The target is a nucleotidyltransferase domain-containing protein from Chloroflexota, possibly just one domain of it: MNNKLRKAKLDAQDTRIARRFKKKLRQRLEILSLTVFGSRARGDASPESDMDVFIEVPVLTPDVRTAISEAAWEVSLDSGVVVSTIVTTPDEIRDGPMGANPLLISIEREGVPV

The starting design is a 75-residue minibinder: MIFMVKFIARARDKPRNEEQRELYREFLELVEEVLSDDAIEEVERGLRYADEKGMDPFRVLRVMVRMLRREKARQ

This is the structural model for those sequences.
């Protein structure tokens, strides 16, 4: 296992992409948080790696899901980096299966809040 | 399906190298394998956005292939 120094910060290009995505989301809906995780947050991504984004919203409806999908497609096309999303709510973390998801540990340790 | 048909027509005759020809072929294969009604609507919205922005078709194709690969992997 390669023990690389953990990078708590995205490079300039990934920061710009993530901030663009956050801006597009805020034009369509309220978001509570946006956190990049996965290989781009760890610093071991290739240029072809997805940008994995964890999004917390107050309430998750079909309209909210559609708006997130539209923003992700637009940023993916604009940037050439595919944006992959996981969306949750405080209620799902507190009372639902997301609260038991080991992904939350990963995001806590390696995630880069945007 | 309006923007998908338009995109296919525009991309068919434009490859300038082997990478672009391979992307186009893979895109057609993935479209045949992956599209459900929901996926078609997402792809159509993405292609409309790209068309409105006047994006280079092979830049668009590269993104589309990667997103369709993800959709296939979910099935």
């Amino acid at each position: 296992m390669n023990n690389k120094l953990r990078k708590a910060k995205l490079d300039a290009q990934d920061t710009r992409i993530a901030r663009r995505f956050k801006k597009k989301l805020r034009q369509r809906l309220e978001i509570l948080s946006l956190t990049v995780f996965g290989s781009r947050a760890r610093g071991d991504a290739s240029p072809e790696s997805d940008m994995d984004v964890f999004i917390e919203v107050p309430v998750l409806t079909p309209d909210v899901r559609t708006a997130i999908s539209e923003a992700a497609w637009e940023v993916s096309l604009d940037s050439g980096v595919v944006v992959s999303t996981i969306v949750t709510t405080p209620d799902e973390i507190r009372d639902g299966p997301m609260g038991a998801n080991p992904l939350l540990i990963s995001i806590e340790r390696e995630g880069v809040p945007v | 399906m309006i923007f998908m048909v338009k995109f296919i027509a525009r991309a068919r005759d434009k490859p300038r190298n082997e990478e672009q020809r391979e992307l186009y072929r893979e895109f057609l294969e993935l479209v045949e394998e992956v599209l459900s009604d929901d996926a078609i609507e997402e792809v159509e919205r993405g292609l409309r956005y790209a068309d409105e922005k006047g994006m280079d078709p092979f830049r668009v194709l590269r993104v589309m292939v990667r997103m369709l690969r993800r959709e296939k992997a979910r099935q």

The target's site includes a helical stretch bearing Trp73, Glu74, Ser76, Leu77 and Asp78, loop residues Glu48, Asp50, Gly80 and Val82, and Ser84 on a strand. The binder faces it mainly with its third and fourth helices. Every structure and binding effect here, however plausible, is computed rather than measured.

Each mutant is built from the best design so far and compared with it. All changes are in the binder.

## Position 63

Is Val63 to Leu expected to keep, gain or lose binding? It is likely to lose binding. On the fourth helix, valine rests against the target's Ser76, Leu77 and Gly80. Leucine gives up Ser76, and the binder's Arg66 loses its hydrogen bond to the Gly80 backbone. Both side chains are hydrophobic, so shape may be the trouble. Valine stays.

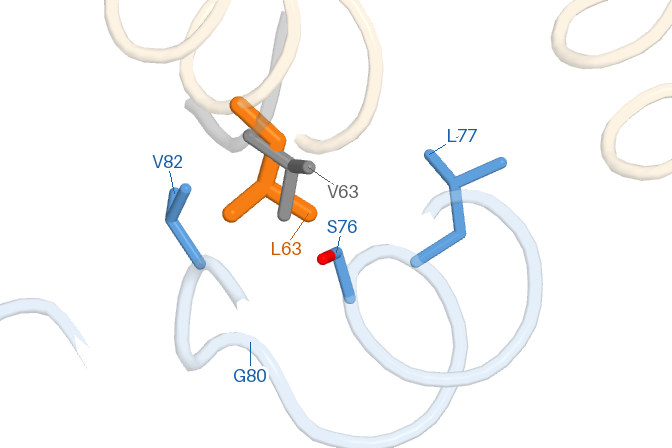
Val63 to Leu, with the old side chain gray, the new one orange, and the target's Ser76, Leu77, Gly80 and Val82 blue. Here and below, any dashes link polar atoms that lie close in one sampled model; the text counts only contacts that most of the models share.

## Positions 42, 55 and 63

Do Glu42 to Met, Met55 to Trp and Val63 to Gln loosen the binder's hold? Yes, the predicted hold is far weaker, and no reliable bound arrangement emerges. Glu42 had hydrogen-bonded to the target's Trp73, while Met55 and Val63 covered its Leu77. Losing that bond, adding bulk or introducing a polar group could each hurt. None is kept.

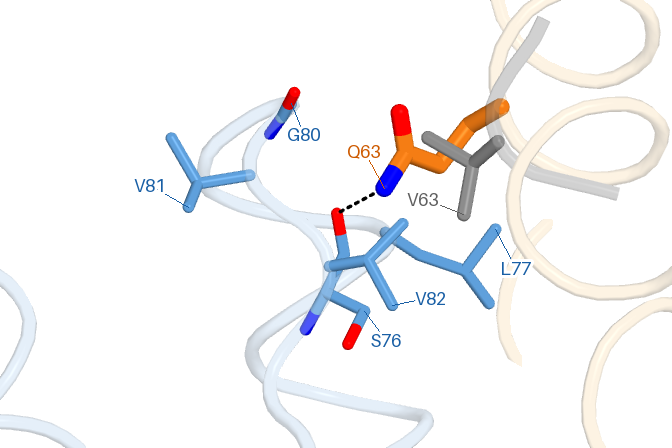
Val63 to Gln beside the target's Ser76, Leu77, Gly80 and Val82.

## Positions 55, 63 and 70

Do Met55 to Val, Val63 to Ala and Arg70 to Lys help or harm? Together they greatly harm predicted binding, leaving the binder's placement uncertain. The first two shrink side chains touching the target's Leu77, perhaps uncovering it, while lysine retains the charge that paired with its Asp50. The effects cannot be separated, and all are dropped.

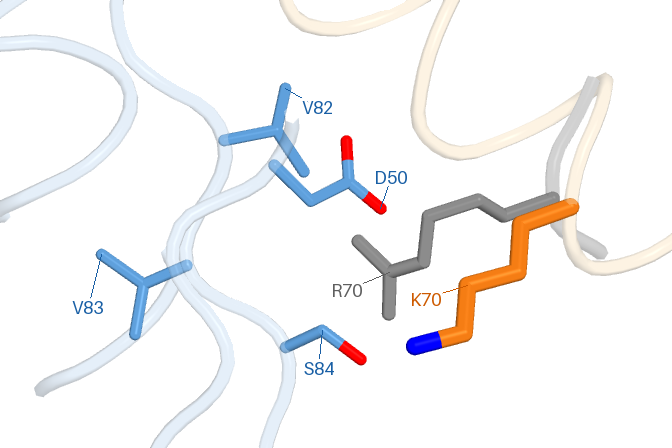
Arg70 to Lys, overlaid on the earlier pose, near the target's Asp50, Val82 and Ser84.

## Position 22

Would Glu22 to Arg disrupt binding? No, predicted binding looks undisturbed. Neither residue makes lasting contact with the target from this spot on the second helix, which probably explains why reversing the charge matters little. Glutamate stays.

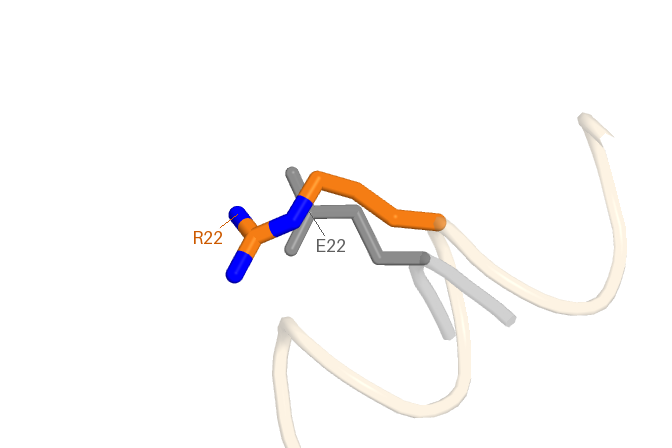
Glu22 to Arg, with no target residue close enough to draw.

## Position 45

What should we expect of Arg45 to Trp? It is likely to keep binding about level. This third-helix position trades a salt bridge with the target's Glu70 for ring contact with Glu70, Trp73 and Glu74. The broader contact may offset the lost charge pair. The change is not adopted.

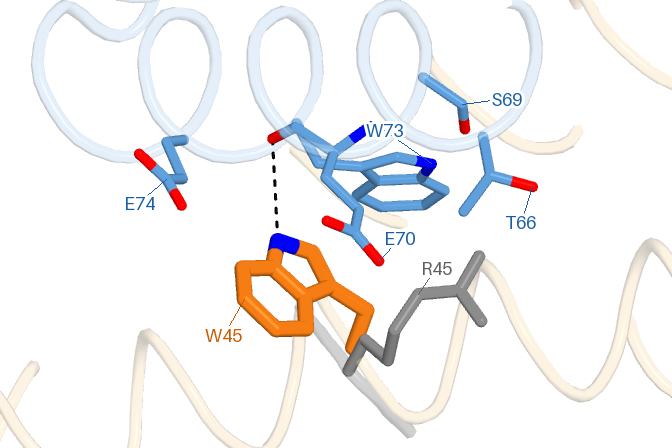
Arg45 to Trp near the target's Glu70, Trp73 and Glu74.

## Positions 49, 50 and 67

Is the hold reduced by Tyr49 to Trp, Ala50 to Gln and Met67 to Ile? Yes, in the prediction it is. Tyr49 hydrogen-bonded to the target's Asp78, whereas tryptophan loses that bond and lies toward Glu70 and Trp73. Gln50 finds no steady partner, and Ile67 retains methionine's contacts. The binder shifts, bringing its Glu52 near the target's like-charged Glu70. Either that repulsion or the lost bond could contribute, and the mutant is set aside.

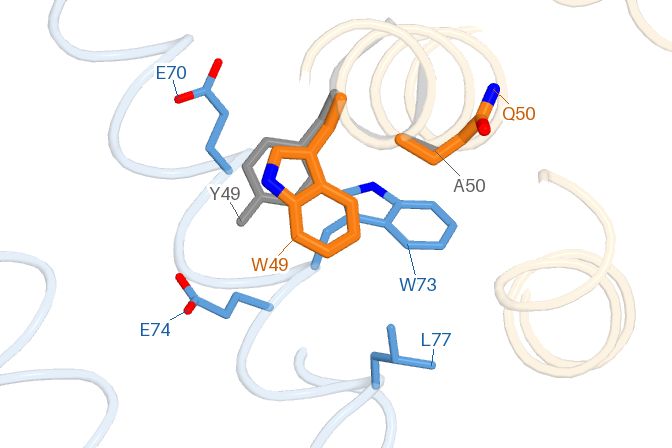
Tyr49 to Trp and Ala50 to Gln, with the old binder overlaid on the new pose, near the target's Glu70, Trp73, Glu74 and Leu77.

## Positions 42, 45 and 70

Is binding helped or harmed by Glu42 to Val, Arg45 to Met and Arg70 to Ser? The prediction says harmed. Val42 and Met45 both touch the target's Trp73, but the hydrogen bond to it disappears, as do the salt bridges to its Glu70 and Asp50. Nonpolar contact apparently fails to repay these combined losses. The original residues stay.

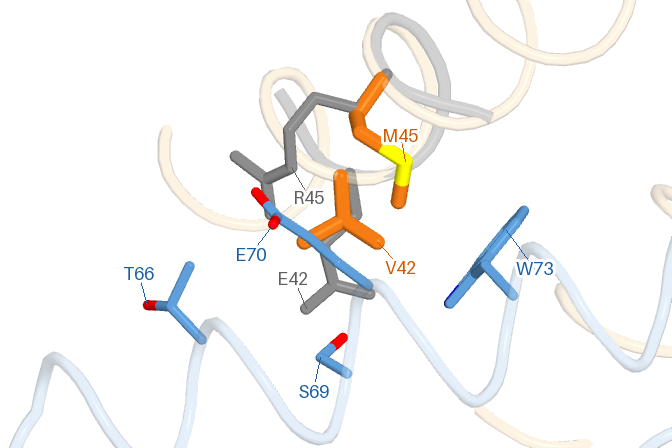
Arg45 to Met and Glu42 to Val near the target's Ser69, Glu70 and Trp73.

## Positions 59, 63 and 70

Would Arg59 to Tyr, Val63 to Met and Arg70 to Lys disrupt binding? No, they enhance predicted binding. Arg59 hydrogen-bonded to the target's backbone at Leu77 and Asp78. Tyrosine bonds to it at Leu77 and Gly80, and also leans on Leu77. Met63 preserves valine's contacts, while Lys70 keeps the Asp50 salt bridge but leaves Ser84.

The binder's Met64 and Met67 now reach Leu77 too, although its Arg66 loses a salt bridge to Asp50. Fuller burial of the hydrophobic Leu77 plausibly explains the gain, but no single change can claim it. This mutant becomes the best design so far.

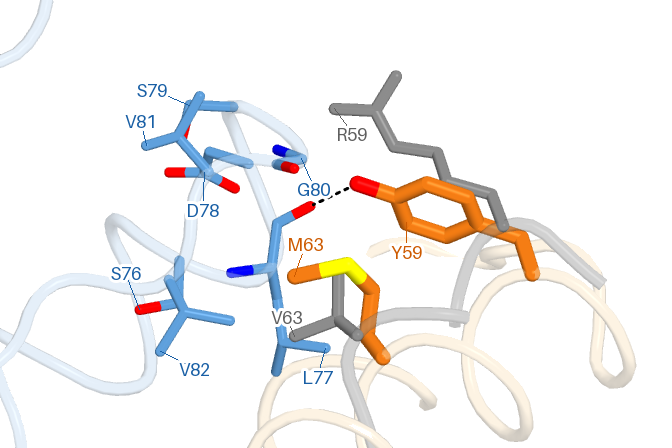
Val63 to Met and Arg59 to Tyr around the target's Ser76, Leu77, Asp78 and Gly80.

## Position 46

Should Gly46 to Arg keep, gain or lose binding? It is likely to keep it. Glycine, on the third helix, only grazes the target. Arginine hydrogen-bonds to the target's Ser69 and, through its backbone, to Trp73, but the binder's Glu42 and Val43 stop resting on that ring. Gains and losses seem to cancel, and glycine stays.

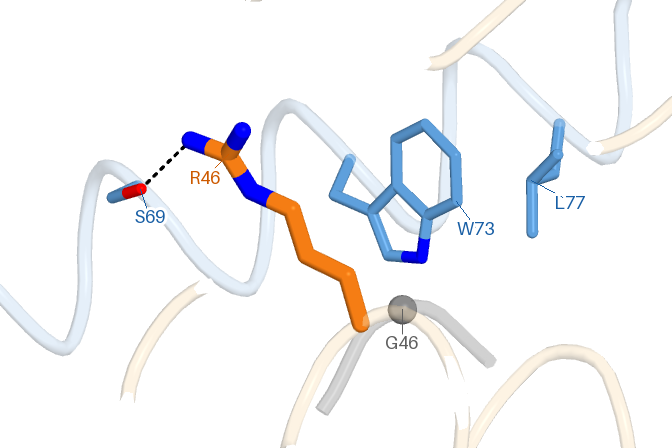
Gly46 to Arg near the target's Ser69, Trp73 and Leu77.

## Position 55

Does Met55 to Lys lessen the binder's grip? Yes, the modelled grip weakens. From its loop, methionine nestles against the target's Leu77, while lysine only brushes Leu77 and Asp78. Hydrophobic cover seems more useful here than a positive charge, even with an acid nearby. Methionine stays.

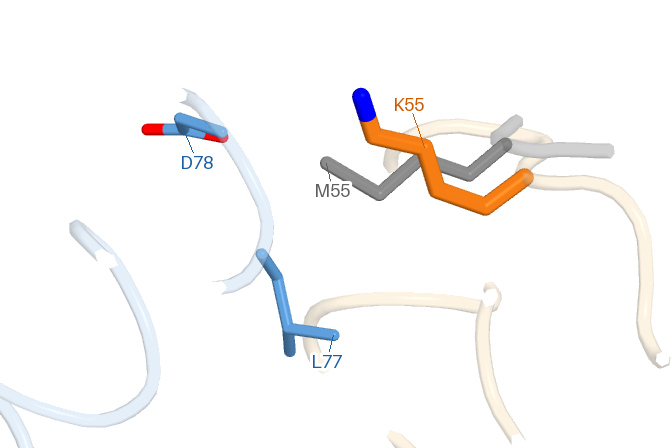
Met55 to Lys beside the target's Leu77 and Asp78.

## Positions 59, 64 and 67

Do Tyr59 to Thr, Met64 to Phe and Met67 to Lys help or harm? They harm predicted binding severely. Threonine loses tyrosine's backbone hydrogen bonds. Phe64 and Lys67 still touch the target's Trp73, and lysine bonds to its Val83 backbone, but all three positions let go of Leu77. That shared loss is a plausible cause, and the changes are discarded.

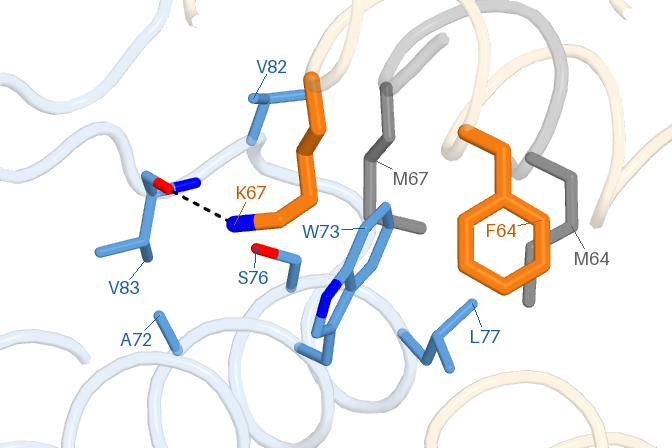
Met67 to Lys and Met64 to Phe near the target's Trp73, Leu77, Val82 and Val83.

## Positions 49, 59 and 63

Would Tyr49 to Lys, Tyr59 to Val and Met63 to Asn upset binding? Yes, predicted binding is badly disrupted, with no dependable model of the complex. All three original residues touched the target's Leu77, and both tyrosines supplied hydrogen bonds. Removing the rings and making position 63 polar probably strips away too much. None is retained.

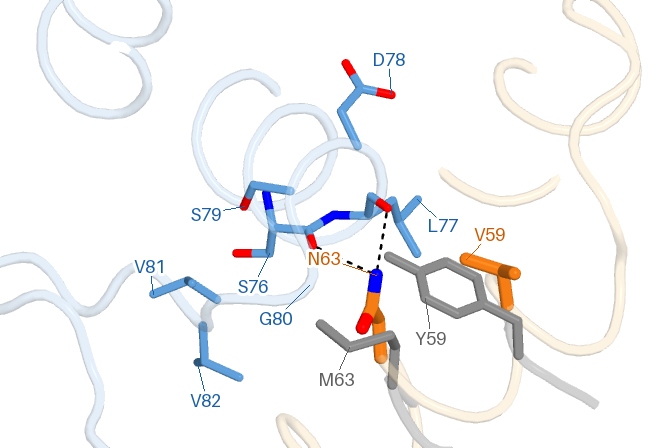
Met63 to Asn and Tyr59 to Val near the target's Ser76, Leu77, Asp78 and Gly80.

## Position 14

Is Lys14 to Arg expected to raise or lower binding? It is likely to do neither. The swap preserves the charge on a loop that has no steady contact with the target before or after. Lysine stays.

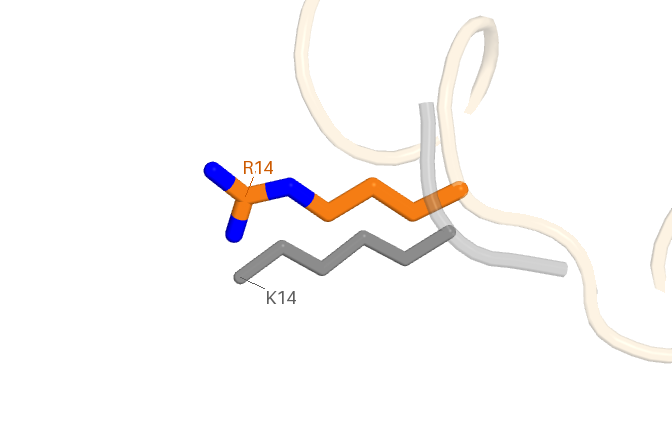
Lys14 to Arg, with no target residue within drawing range.

## Position 66

Does Arg66 to Tyr reduce the hold? Yes, the computed hold is reduced. From the fourth helix, arginine hydrogen-bonds to the target's backbone at Glu48 and Gly80. Tyrosine keeps the Val82 contact but bonds to Asp50 instead. Arginine's branched tip may be better suited to linking those separate loops, and it stays.

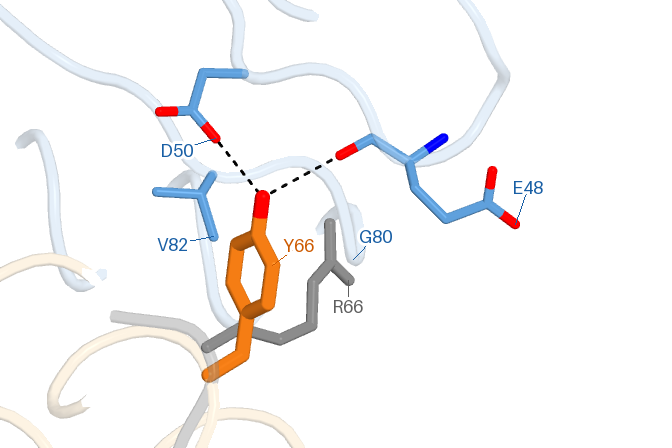
Arg66 to Tyr among the target's Glu48, Asp50, Gly80 and Val82.

## Positions 49, 55 and 63

Is the binder helped or harmed by Tyr49 to His, Met55 to Arg and Met63 to Ser? Its predicted binding is greatly harmed, and its position becomes unclear. Three residues that covered the target's Leu77 turn more polar, which probably suits that surface poorly. The mutant is dropped.

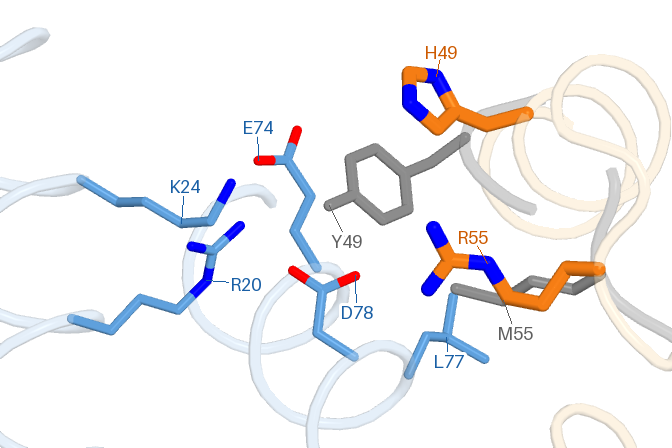
Tyr49 to His and Met55 to Arg, overlaid on the earlier pose, near the target's Glu74, Leu77 and Asp78.

## Position 49

Would Tyr49 to Leu disrupt binding? Yes, binding is predicted to suffer. Tyrosine reaches from the third helix to the target's Glu74, Leu77 and Asp78, hydrogen-bonding to the last. Leucine touches only Trp73, and the binder's Met63 also loses Leu77. Tyrosine's reach and hydroxyl both appear useful, so it stays.

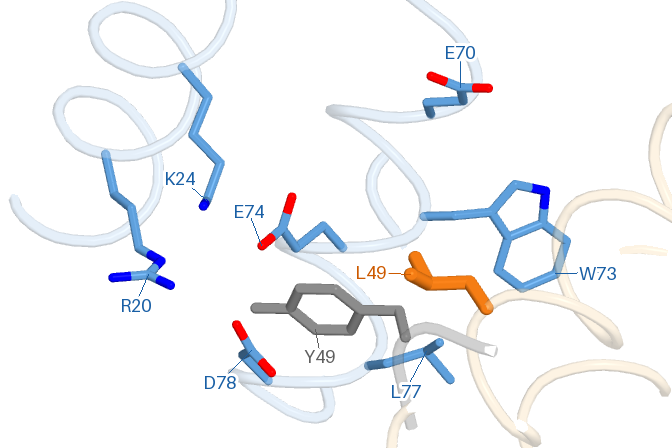
Tyr49 to Leu near the target's Trp73, Glu74, Leu77 and Asp78.

## Position 39

Is Ala39 to Asn expected to keep, gain or lose binding? It is likely to gain binding. Neither residue at this loop position steadily touches the target, and the binder's Met64 loses contact with the target's Leu77, so the contacts do not explain the gain. The change is kept.

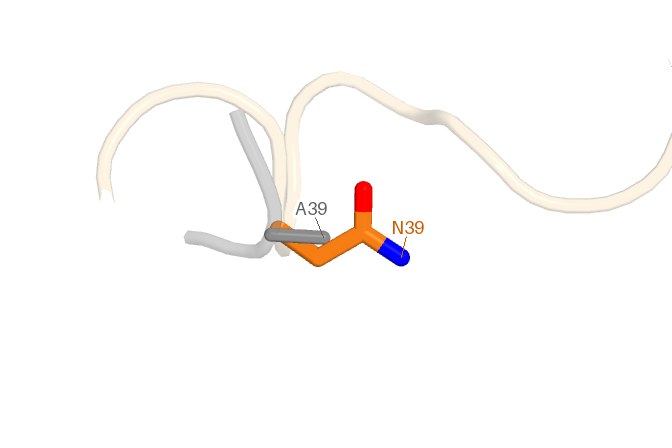
Ala39 to Asn, with no target residue near enough to show.

## What the predictions favor

The best design overall carries Ala39 to Asn, Arg59 to Tyr, Val63 to Met and Arg70 to Lys: MIFMVKFIARARDKPRNEEQRELYREFLELVEEVLSDDNIEEVERGLRYADEKGMDPFYVLRMMVRMLRKEKARQ

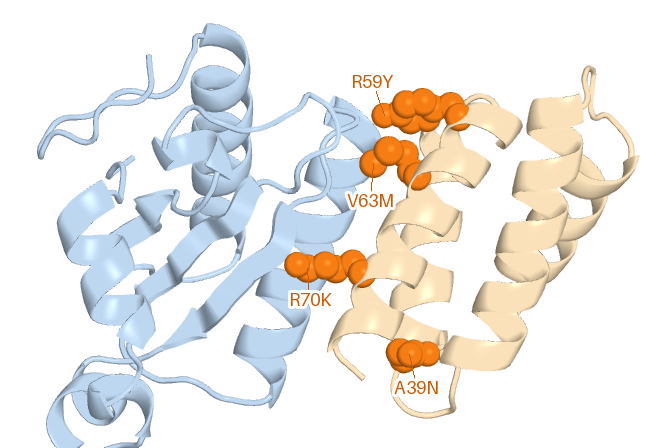
The final complex, with the target pale blue, the binder pale orange, and side chains that differ from the start as orange spheres.

This design has a confidently modelled interface and is predicted to bind better than the start, although its Lys53 sits near the target's like-charged Arg20.

The predictions favor hydrophobic cover over the target's Trp73, Leu77 and Val82, supplied by the binder's Val43 and methionines at 55, 63, 64 and 67. Around that cover, they favor polar groups with specific partners. The binder's Glu42 bonds to the target's Ser69 and Trp73, Tyr49 to Asp78, Tyr59 and Arg66 to exposed backbone, and Lys70 pairs with Asp50. Single changes support Tyr49, Met55 and Arg66 most directly, while the case for Tyr59, Met63 and Lys70 rests on their combination.

The predictions argue against small or polar replacements around the target's Leu77, leucine at binder position 63, and giving up several hydrogen bonds and salt bridges for nonpolar contact alone.